The binder covers a largely hydrophobic surface on a ComF family protein. Helices form most of this surface, with a short strand and an aromatic loop at one end, another loop at the other, and charged side chains around the rim. All structures here are computer models, and all binding outcomes are predictions drawn from them.

Target sequence: MPYCSKCGGPIEGKCPRCREKLAFDRARGAFLYEGIVREIISLFKYQGQRKLSDLLAPYLLKPLSELGKPDFIVPLPLHPAKRRKRGFSQTEFLARSLSKLSGLPVRAPLIRVKNTKPQVKLPVEERKNNVRGAFALKEKERIKGKKVILIDDVMTTGHTLSEAARLLKRSGASPVYALVVAIGSMR

Starting binder sequence: QKRYFKIKPKDLIMALAIIKEVARSADYQDDDDKKDFKKPFKRIRKAFKKYIKDLEKEEKKEKKDKK

Computed backbone of the complex, before any changes:
Amino acid sequence: MPYCSKCGGPIEGKCPRCREKLAFDRARGAFLYEGIVREIISLFKYQGQRKLSDLLAPYLLKPLSELGKPDFIVPLPLHPAKRRKRGFSQTEFLARSLSKLSGLPVRAPLIRVKNTKPQVKLPVEERKNNVRGAFALKEKERIKGKKVILIDDVMTTGHTLSEAARLLKRSGASPVYALVVAIGSMR
Amino acid sequence: QKRYFKIKPKDLIMALAIIKEVARSADYQDDDDKKDFKKPFKRIRKAFKKYIKDLEKEEKKEKKDKK
Repeated sequence: MPYCSKCGGPIEGKCPRCREKLAFDRARGAFLYEGIVREIISLFKYQGQRKLSDLLAPYLLKPLSELGKPDFIVPLPLHPAKRRKRGFSQTEFLARSLSKLSGLPVRAPLIRVKNTKPQVKLPVEERKNNVRGAFALKEKERIKGKKVILIDDVMTTGHTLSEAARLLKRSGASPVYALVVAIGSMR
Repeated sequence: QKRYFKIKPKDLIMALAIIKEVARSADYQDDDDKKDFKKPFKRIRKAFKKYIKDLEKEEKKEKKDKK
């Protein structure tokens, strides 16, 4: 099965995800977001996020090697309401677990400033607008001239990661890649 | 060569152990989680049986194609 050279997703012909002019330069994932993988990832909304992140992070090493070594990895921020309720986010645990395995530093230069609906709960056509303007940079983070990999659990359309990548690129990061546990269907 | 992994059986067993531990803790953070904690566990068990069956079929086919 052919895979998109940019986003890593399975394709037949032109990649429907990349048609959207996504801002990250490349993305890779460990799994397809289907079946048992979907169920395992759903466990992130419960306690045990550290154990689940430690379970999944070794699978990220191969797609990480395909992207190459960044200066640091960046967990995609969770909705503020969910983060307050849970204490930490799944992306933070994933990044920390991957950092332990890879030796890569973790930085969190992004905050989410807009309470958006989860992308996987929306129809695909609504997901682009849902995340526009959702992120801001913290004043103290320095990213100019740095190679950065964004970390997330699932990429479906890529719009959430693209919005974060756009902001990082406007602030001087280059390249900006994305690394996810699972890549989902555009349909 | 496949680009994407399949979850190893040992990791699926650990994932089931994680959900069992969460069920004992019973610490739900929003109202949608209050209904039936058994639903995620049932889904995971059903998906585990299907995953093992599919893995056995794929291993037979890949012996023909690998090497």

The binder is a 67-residue miniprotein. Its N-terminal loop runs along target A30 and F31, its first helix crosses target L55 and K51, and its second helix lies against target I36, E39 and Y46. Each mutant is built on the best design so far and compared with it, beginning with the starting sequence.

The predicted binding outcome for F5M is a wash. In the binder's N-terminal loop, F5 makes a backbone-to-backbone hydrogen bond with target A30 and rests against target A30, F31, Y59 and K62. Methionine keeps the hydrogen bond and the contacts with F31 and Y59, which may be enough to stand in for the ring. The mutation is not kept.

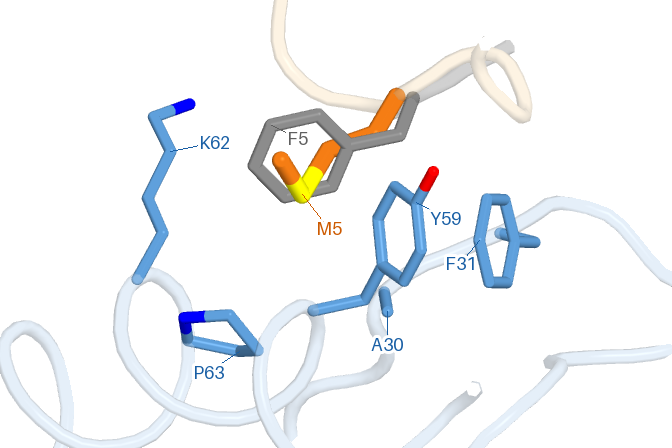
F5M near target A30, F31, Y59 and K62, with the old side chain in gray, the new one in orange and target residues in blue. Dashes in these pictures mark polar contacts in a single prediction; the text counts only contacts that most of the models share.

Entry for A47L. Predicted outcome: no change in affinity. Alanine in the binder's second helix touches target I36, and leucine also reaches target E39. A hydrocarbon side chain probably gains little from meeting a charged, exposed residue. A47 stays.

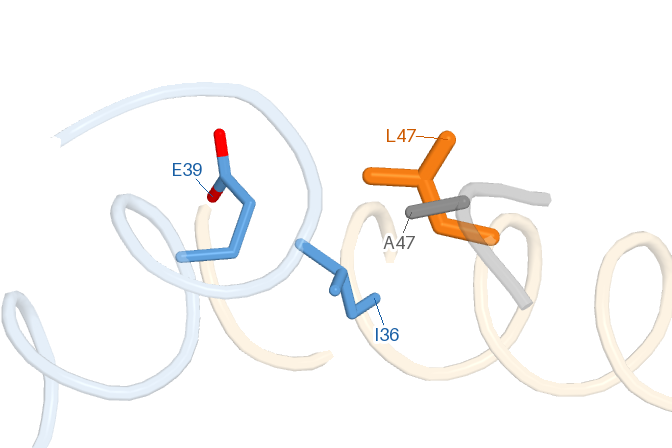
A47L beside target I36 and E39.

Logged Y4L. Computed affinity for the target: maintained. Binder Y4 lies among target Y3, G29, F31, L32 and I183 and hydrogen-bonds to the backbone of target G8. Leucine gives up that bond, G29 and I183, but holds the rest and adds target P10. Nonpolar contact seems sufficient here. The starting design remains the reference.

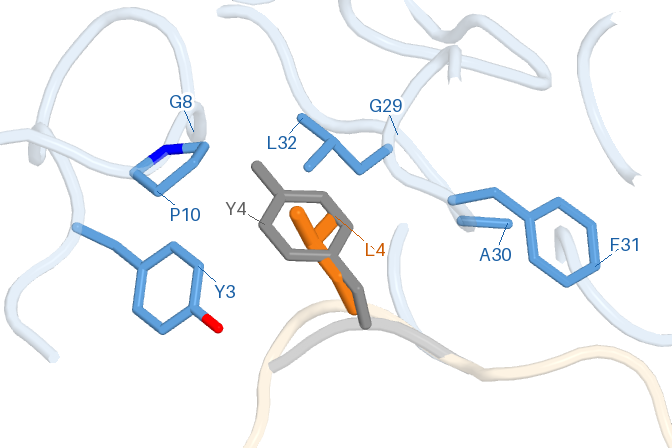
Y4L among target Y3, G8, P10, F31 and L32.

The D30E mutant is predicted to bind about as well. This position lies in the loop between the binder's helices, and neither acid makes lasting contact with the target, so the extra methylene has little to act on. D30 stays.

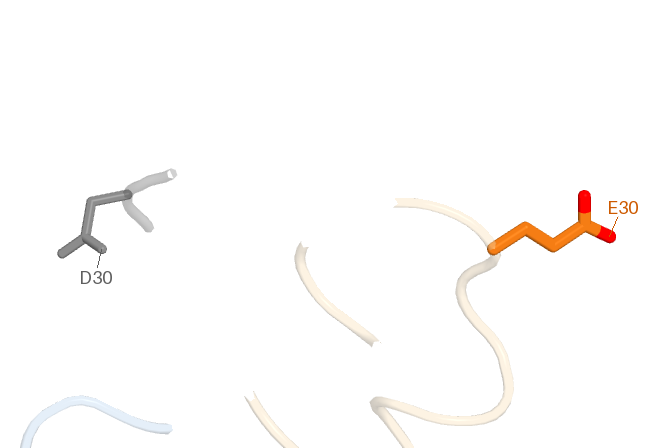
D30E, with the old binder laid onto the new pose and no target residue near enough to draw.

Y4L/V22M on the binder: predicted binding up against the best design so far. L4 again sits with target Y3, F31 and L32. In the first helix, V22 touches target Y46 and Q47, whereas the longer methionine spreads across Y46, G48, Q49 and L52. Binder I19 also meets target L52. Since Y4L alone was neutral, methionine's reach is the likelier source of the gain, though V22M is not tested alone. Both mutations are carried forward.

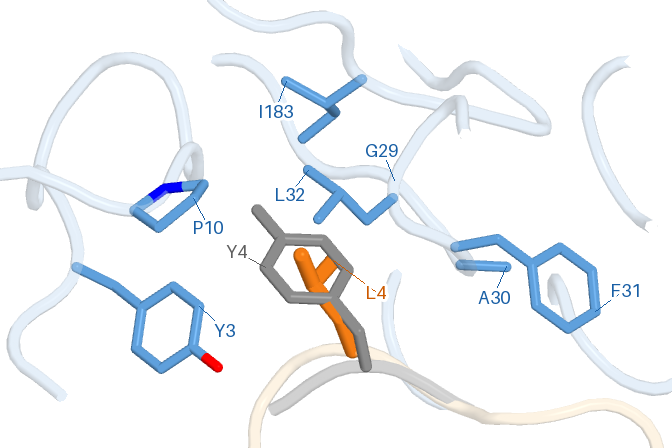
The Y4L half of the pair, near target Y3, F31 and L32.

For P40H, the modelled binding outcome is a gain. Proline in the binder's second helix only grazes target E39 and L43. Histidine lies against target Y46 and hydrogen-bonds to it. A polar ring plausibly suits tyrosine, which offers both an aromatic face and hydrogen-bonding groups, and removing proline may also steady the helix. H40 is carried forward.

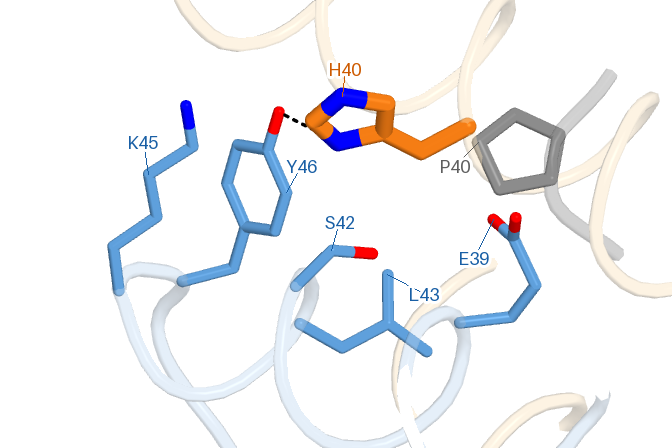
P40H beside target E39, S42, L43 and Y46.

Entry for I18Y. Predicted outcome: loss of affinity. In the binder's first helix, I18 contacts target K51 and L52. Tyrosine keeps K51 but trades L52 for L55. Binder I19 and M22 also lose target L52, and M22 loses target Q49, suggesting that the bulky ring disturbs the fit of its neighbors. I18 stays.

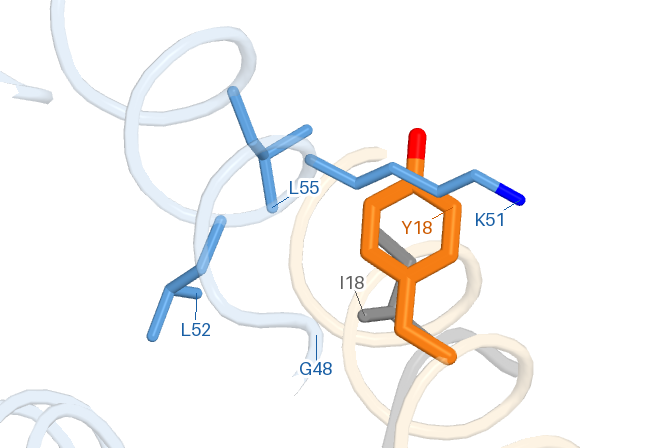
I18Y near target K51, L52 and L55.

Logged I7V. Computed affinity for the target: worsened. Binder I7, in the N-terminal loop, nestles against target F31 and V37. Valine, one carbon shorter, keeps F31 and touches target I40 instead of V37. The salt bridge from binder R3 to target E66 goes too, as does the contact of binder I19 with target L52. Isoleucine probably fills this hydrophobic spot better, and it stays.

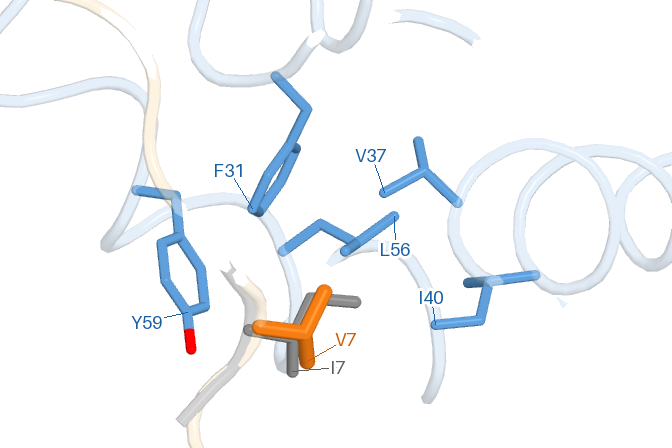
I7V near target F31, V37 and I40.

The F37N/F48M mutant is expected to bind the target better. Both positions are in the binder's second helix. F37 contacts target L43 and Y46 and bonds to Y46 through its backbone; asparagine lets go of L43 but still touches and hydrogen-bonds to Y46. M48 keeps phenylalanine's contact with target I36 and adds target I40. Binder F41 now settles against target L43 and Y46, and binder D33 forms a salt bridge with target K85, although binder I19 loses target L52. Slimmer side chains may let the helix seat better, but the credit cannot be divided. Both are carried forward.

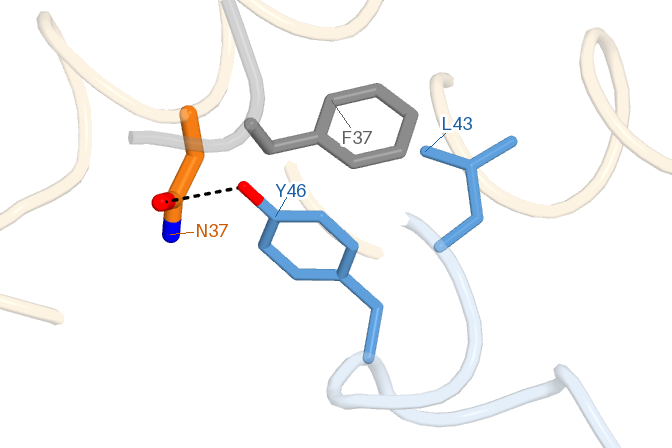
The F37N half of the pair, beside target L43 and Y46.

K6N/M48I on the binder: predicted binding flat against the best design so far. Loop position 6 only brushes target F31 and Y59 with either residue. I48 holds target I36 but misses target I40. The bridge from binder D33 to target K85 also disappears, so that bridge seems dispensable. Neither mutation is kept.

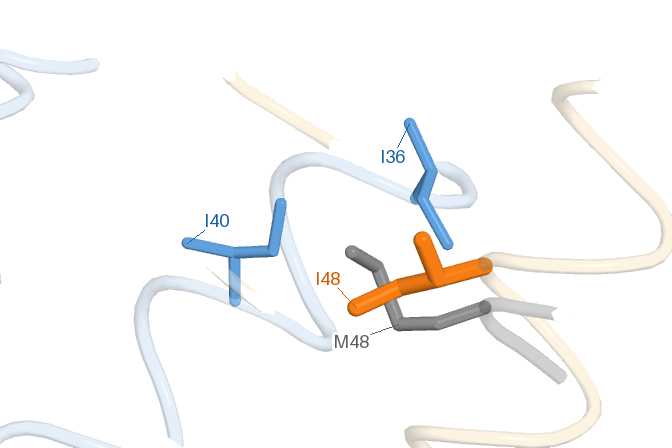
The M48I half of the pair, beside target I36 and I40.

The computed binding outcome for I18S/N37D is a loss. Binder I18 now spans target K51, L52 and L55, while serine hardly reaches K51. Binder M22 again loses target Q49 and L52. D37 preserves asparagine's contact and hydrogen bond with target Y46. The missing hydrophobic bulk at position 18 is the more visible explanation, but the new charge at 37 could contribute. Both are dropped.

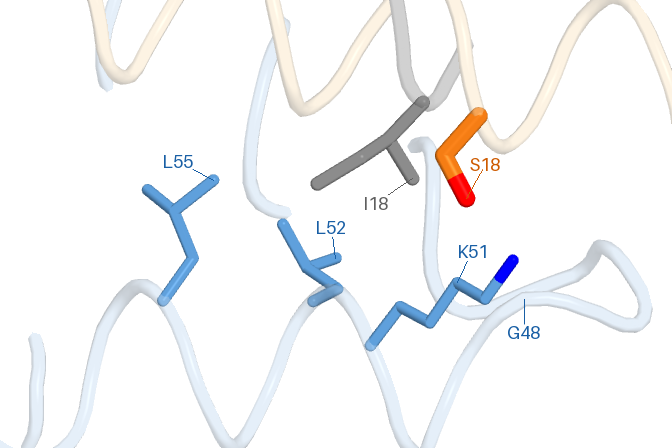
The I18S half of the pair, near target K51, L52 and L55.

Entry for K2P. Predicted outcome: no change in affinity. Near the binder's N-terminus, lysine skims target Y3 and K62, and proline skims only Y3. There appears to be little interaction to lose. K2 stays.

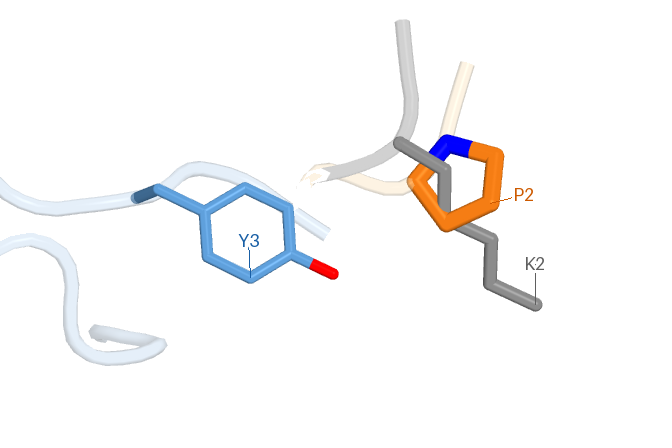
K2P beside target Y3.

Logged F5M, now on the updated binder. Modelled affinity for the target: maintained. Methionine keeps the backbone hydrogen bond to target A30 and this time matches phenylalanine's contacts with target A30, F31, Y59 and K62. The two backgrounds together suggest that this position does not require an aromatic ring. F5 stays.

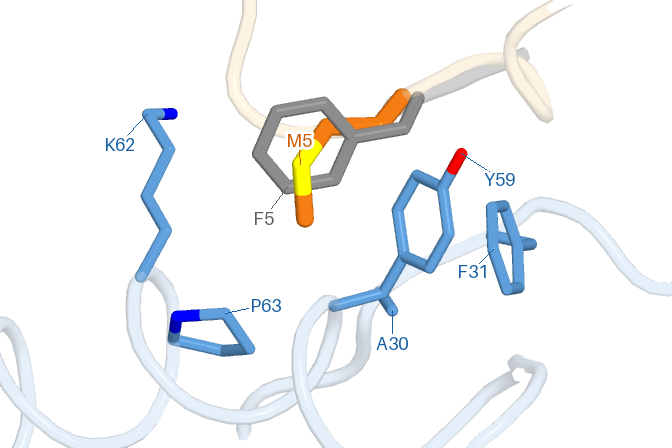
F5M among target A30, F31, Y59 and K62.

The K2S/D11S mutant is predicted to bind the target worse. Binder S2 gains a hydrogen bond to target Y3. In the first helix, S11 contacts target L55 and Y59 and hydrogen-bonds to Y59, just as aspartate does. These local contacts do not explain the loss. Elsewhere, binder I7, I18 and M22 lose target V37, L52 and Q49 respectively, which may reflect a shift in fit. Neither mutation is kept.

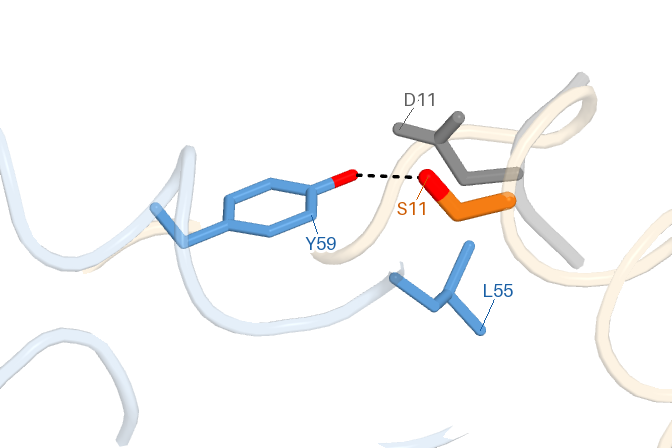
The D11S half of the pair, beside target L55 and Y59.

I44Y on the binder: predicted binding sharply down against the best design so far. In the second helix, I44 sits against target E39 and L43, while tyrosine lies toward target I36 and I40 instead. Binder F41 loses target L43, binder M22 loses target Q49, and the bridge to target K85 breaks. The ring is probably too large for the space between the helices. It is dropped.

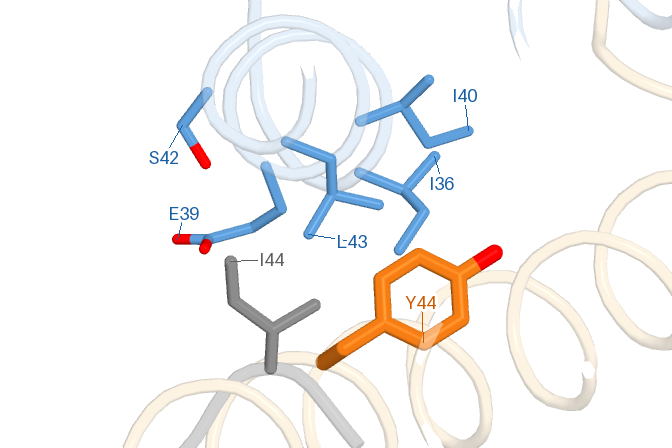
I44Y among target I36, E39, I40 and L43.

For R3P/L4Y, the predicted binding outcome is a loss. Binder R3 rests against target Y3, close to the like charge of target R28. Proline removes that charge but scarcely meets Y3. Tyrosine at binder position 4 regains its hydrogen bond to the target G8 backbone and contacts target P10, A30, F31 and L32, but not Y3. Tyrosine and leucine were comparable earlier, so proline, which also restricts the backbone, is the likelier cause, though it is not isolated. Both are dropped.

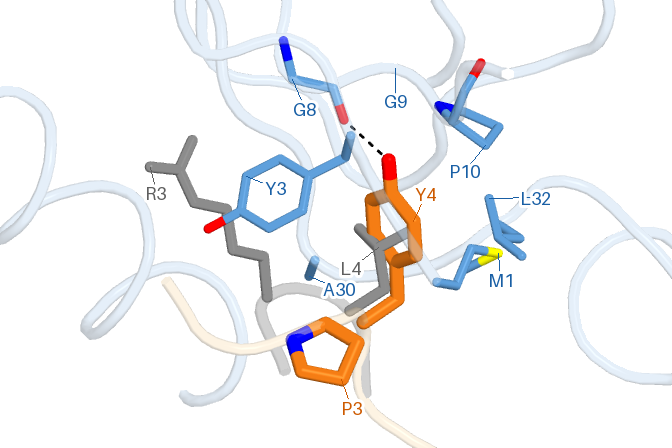
R3P/L4Y near target Y3, G8, P10, A30 and L32.

Entry for I44V. Predicted outcome: gain of affinity. Valine keeps isoleucine's contacts with target E39 and L43. Binder H40 now reaches target L43, and binder I19 regains target L52. Taken with the tyrosine result, this suggests a tight space where a smaller side chain lets the neighbors close in. V44 is carried forward.

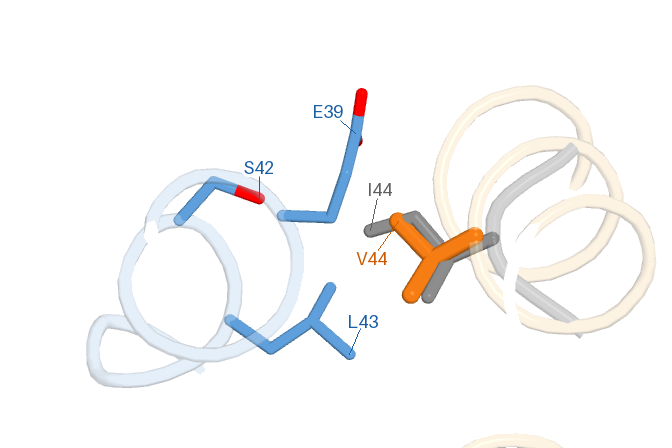
I44V beside target E39, S42 and L43.

The best design overall carries Y4L/V22M/F37N/P40H/I44V/F48M. It is predicted to bind far better than the starting design, and its interface is modelled with confidence.

Final binder sequence: QKRLFKIKPKDLIMALAIIKEMARSADYQDDDDKKDNKKHFKRVRKAMKKYIKDLEKEEKKEKKDKK

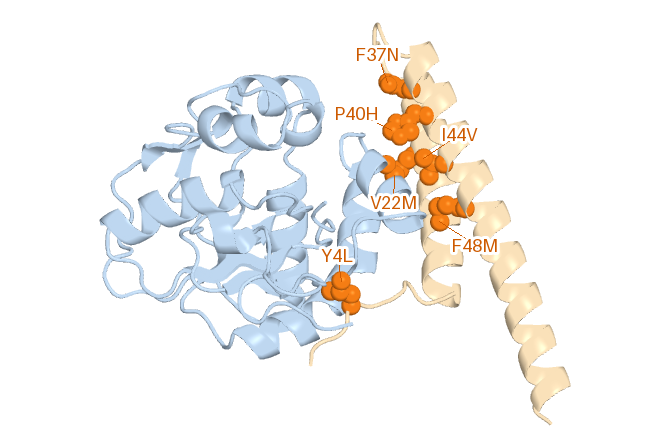
The whole final complex, with the target in pale blue, the binder in pale orange and side chains that differ from the start as orange spheres.

Along the binder's N-terminal loop, the predictions favor hydrophobic side chains around target F31: leucine or tyrosine at 4, phenylalanine or methionine at 5 with its backbone bonded to target A30, and isoleucine at 7 reaching target V37. In the first helix, they favor isoleucine at 18 and a long, flexible methionine at 22, which gather with I19 around target L52. Binder D11 supplies a hydrogen bond to target Y59.

In the second helix, they favor histidine at 40, which hydrogen-bonds to target S42 and Y46 in the final model, and a compact valine at 44 against target E39 and L43. Asparagine at 37, beside target Y46, and methionine at 48, over target I36 and I40, are supported as a pair.

The predictions argue against tyrosine at binder position 18 and especially at 44, and against shortening I7. Serine at 18, proline at 3 and the serines at 2 and 11 also warrant caution, though each was tried only with a second mutation. The changes tried at 6, 30 and 47 offer no predicted benefit. Overall, the models favor hydrophobic side chains sized to their spaces, with hydrogen-bonding partners beside the target's tyrosines.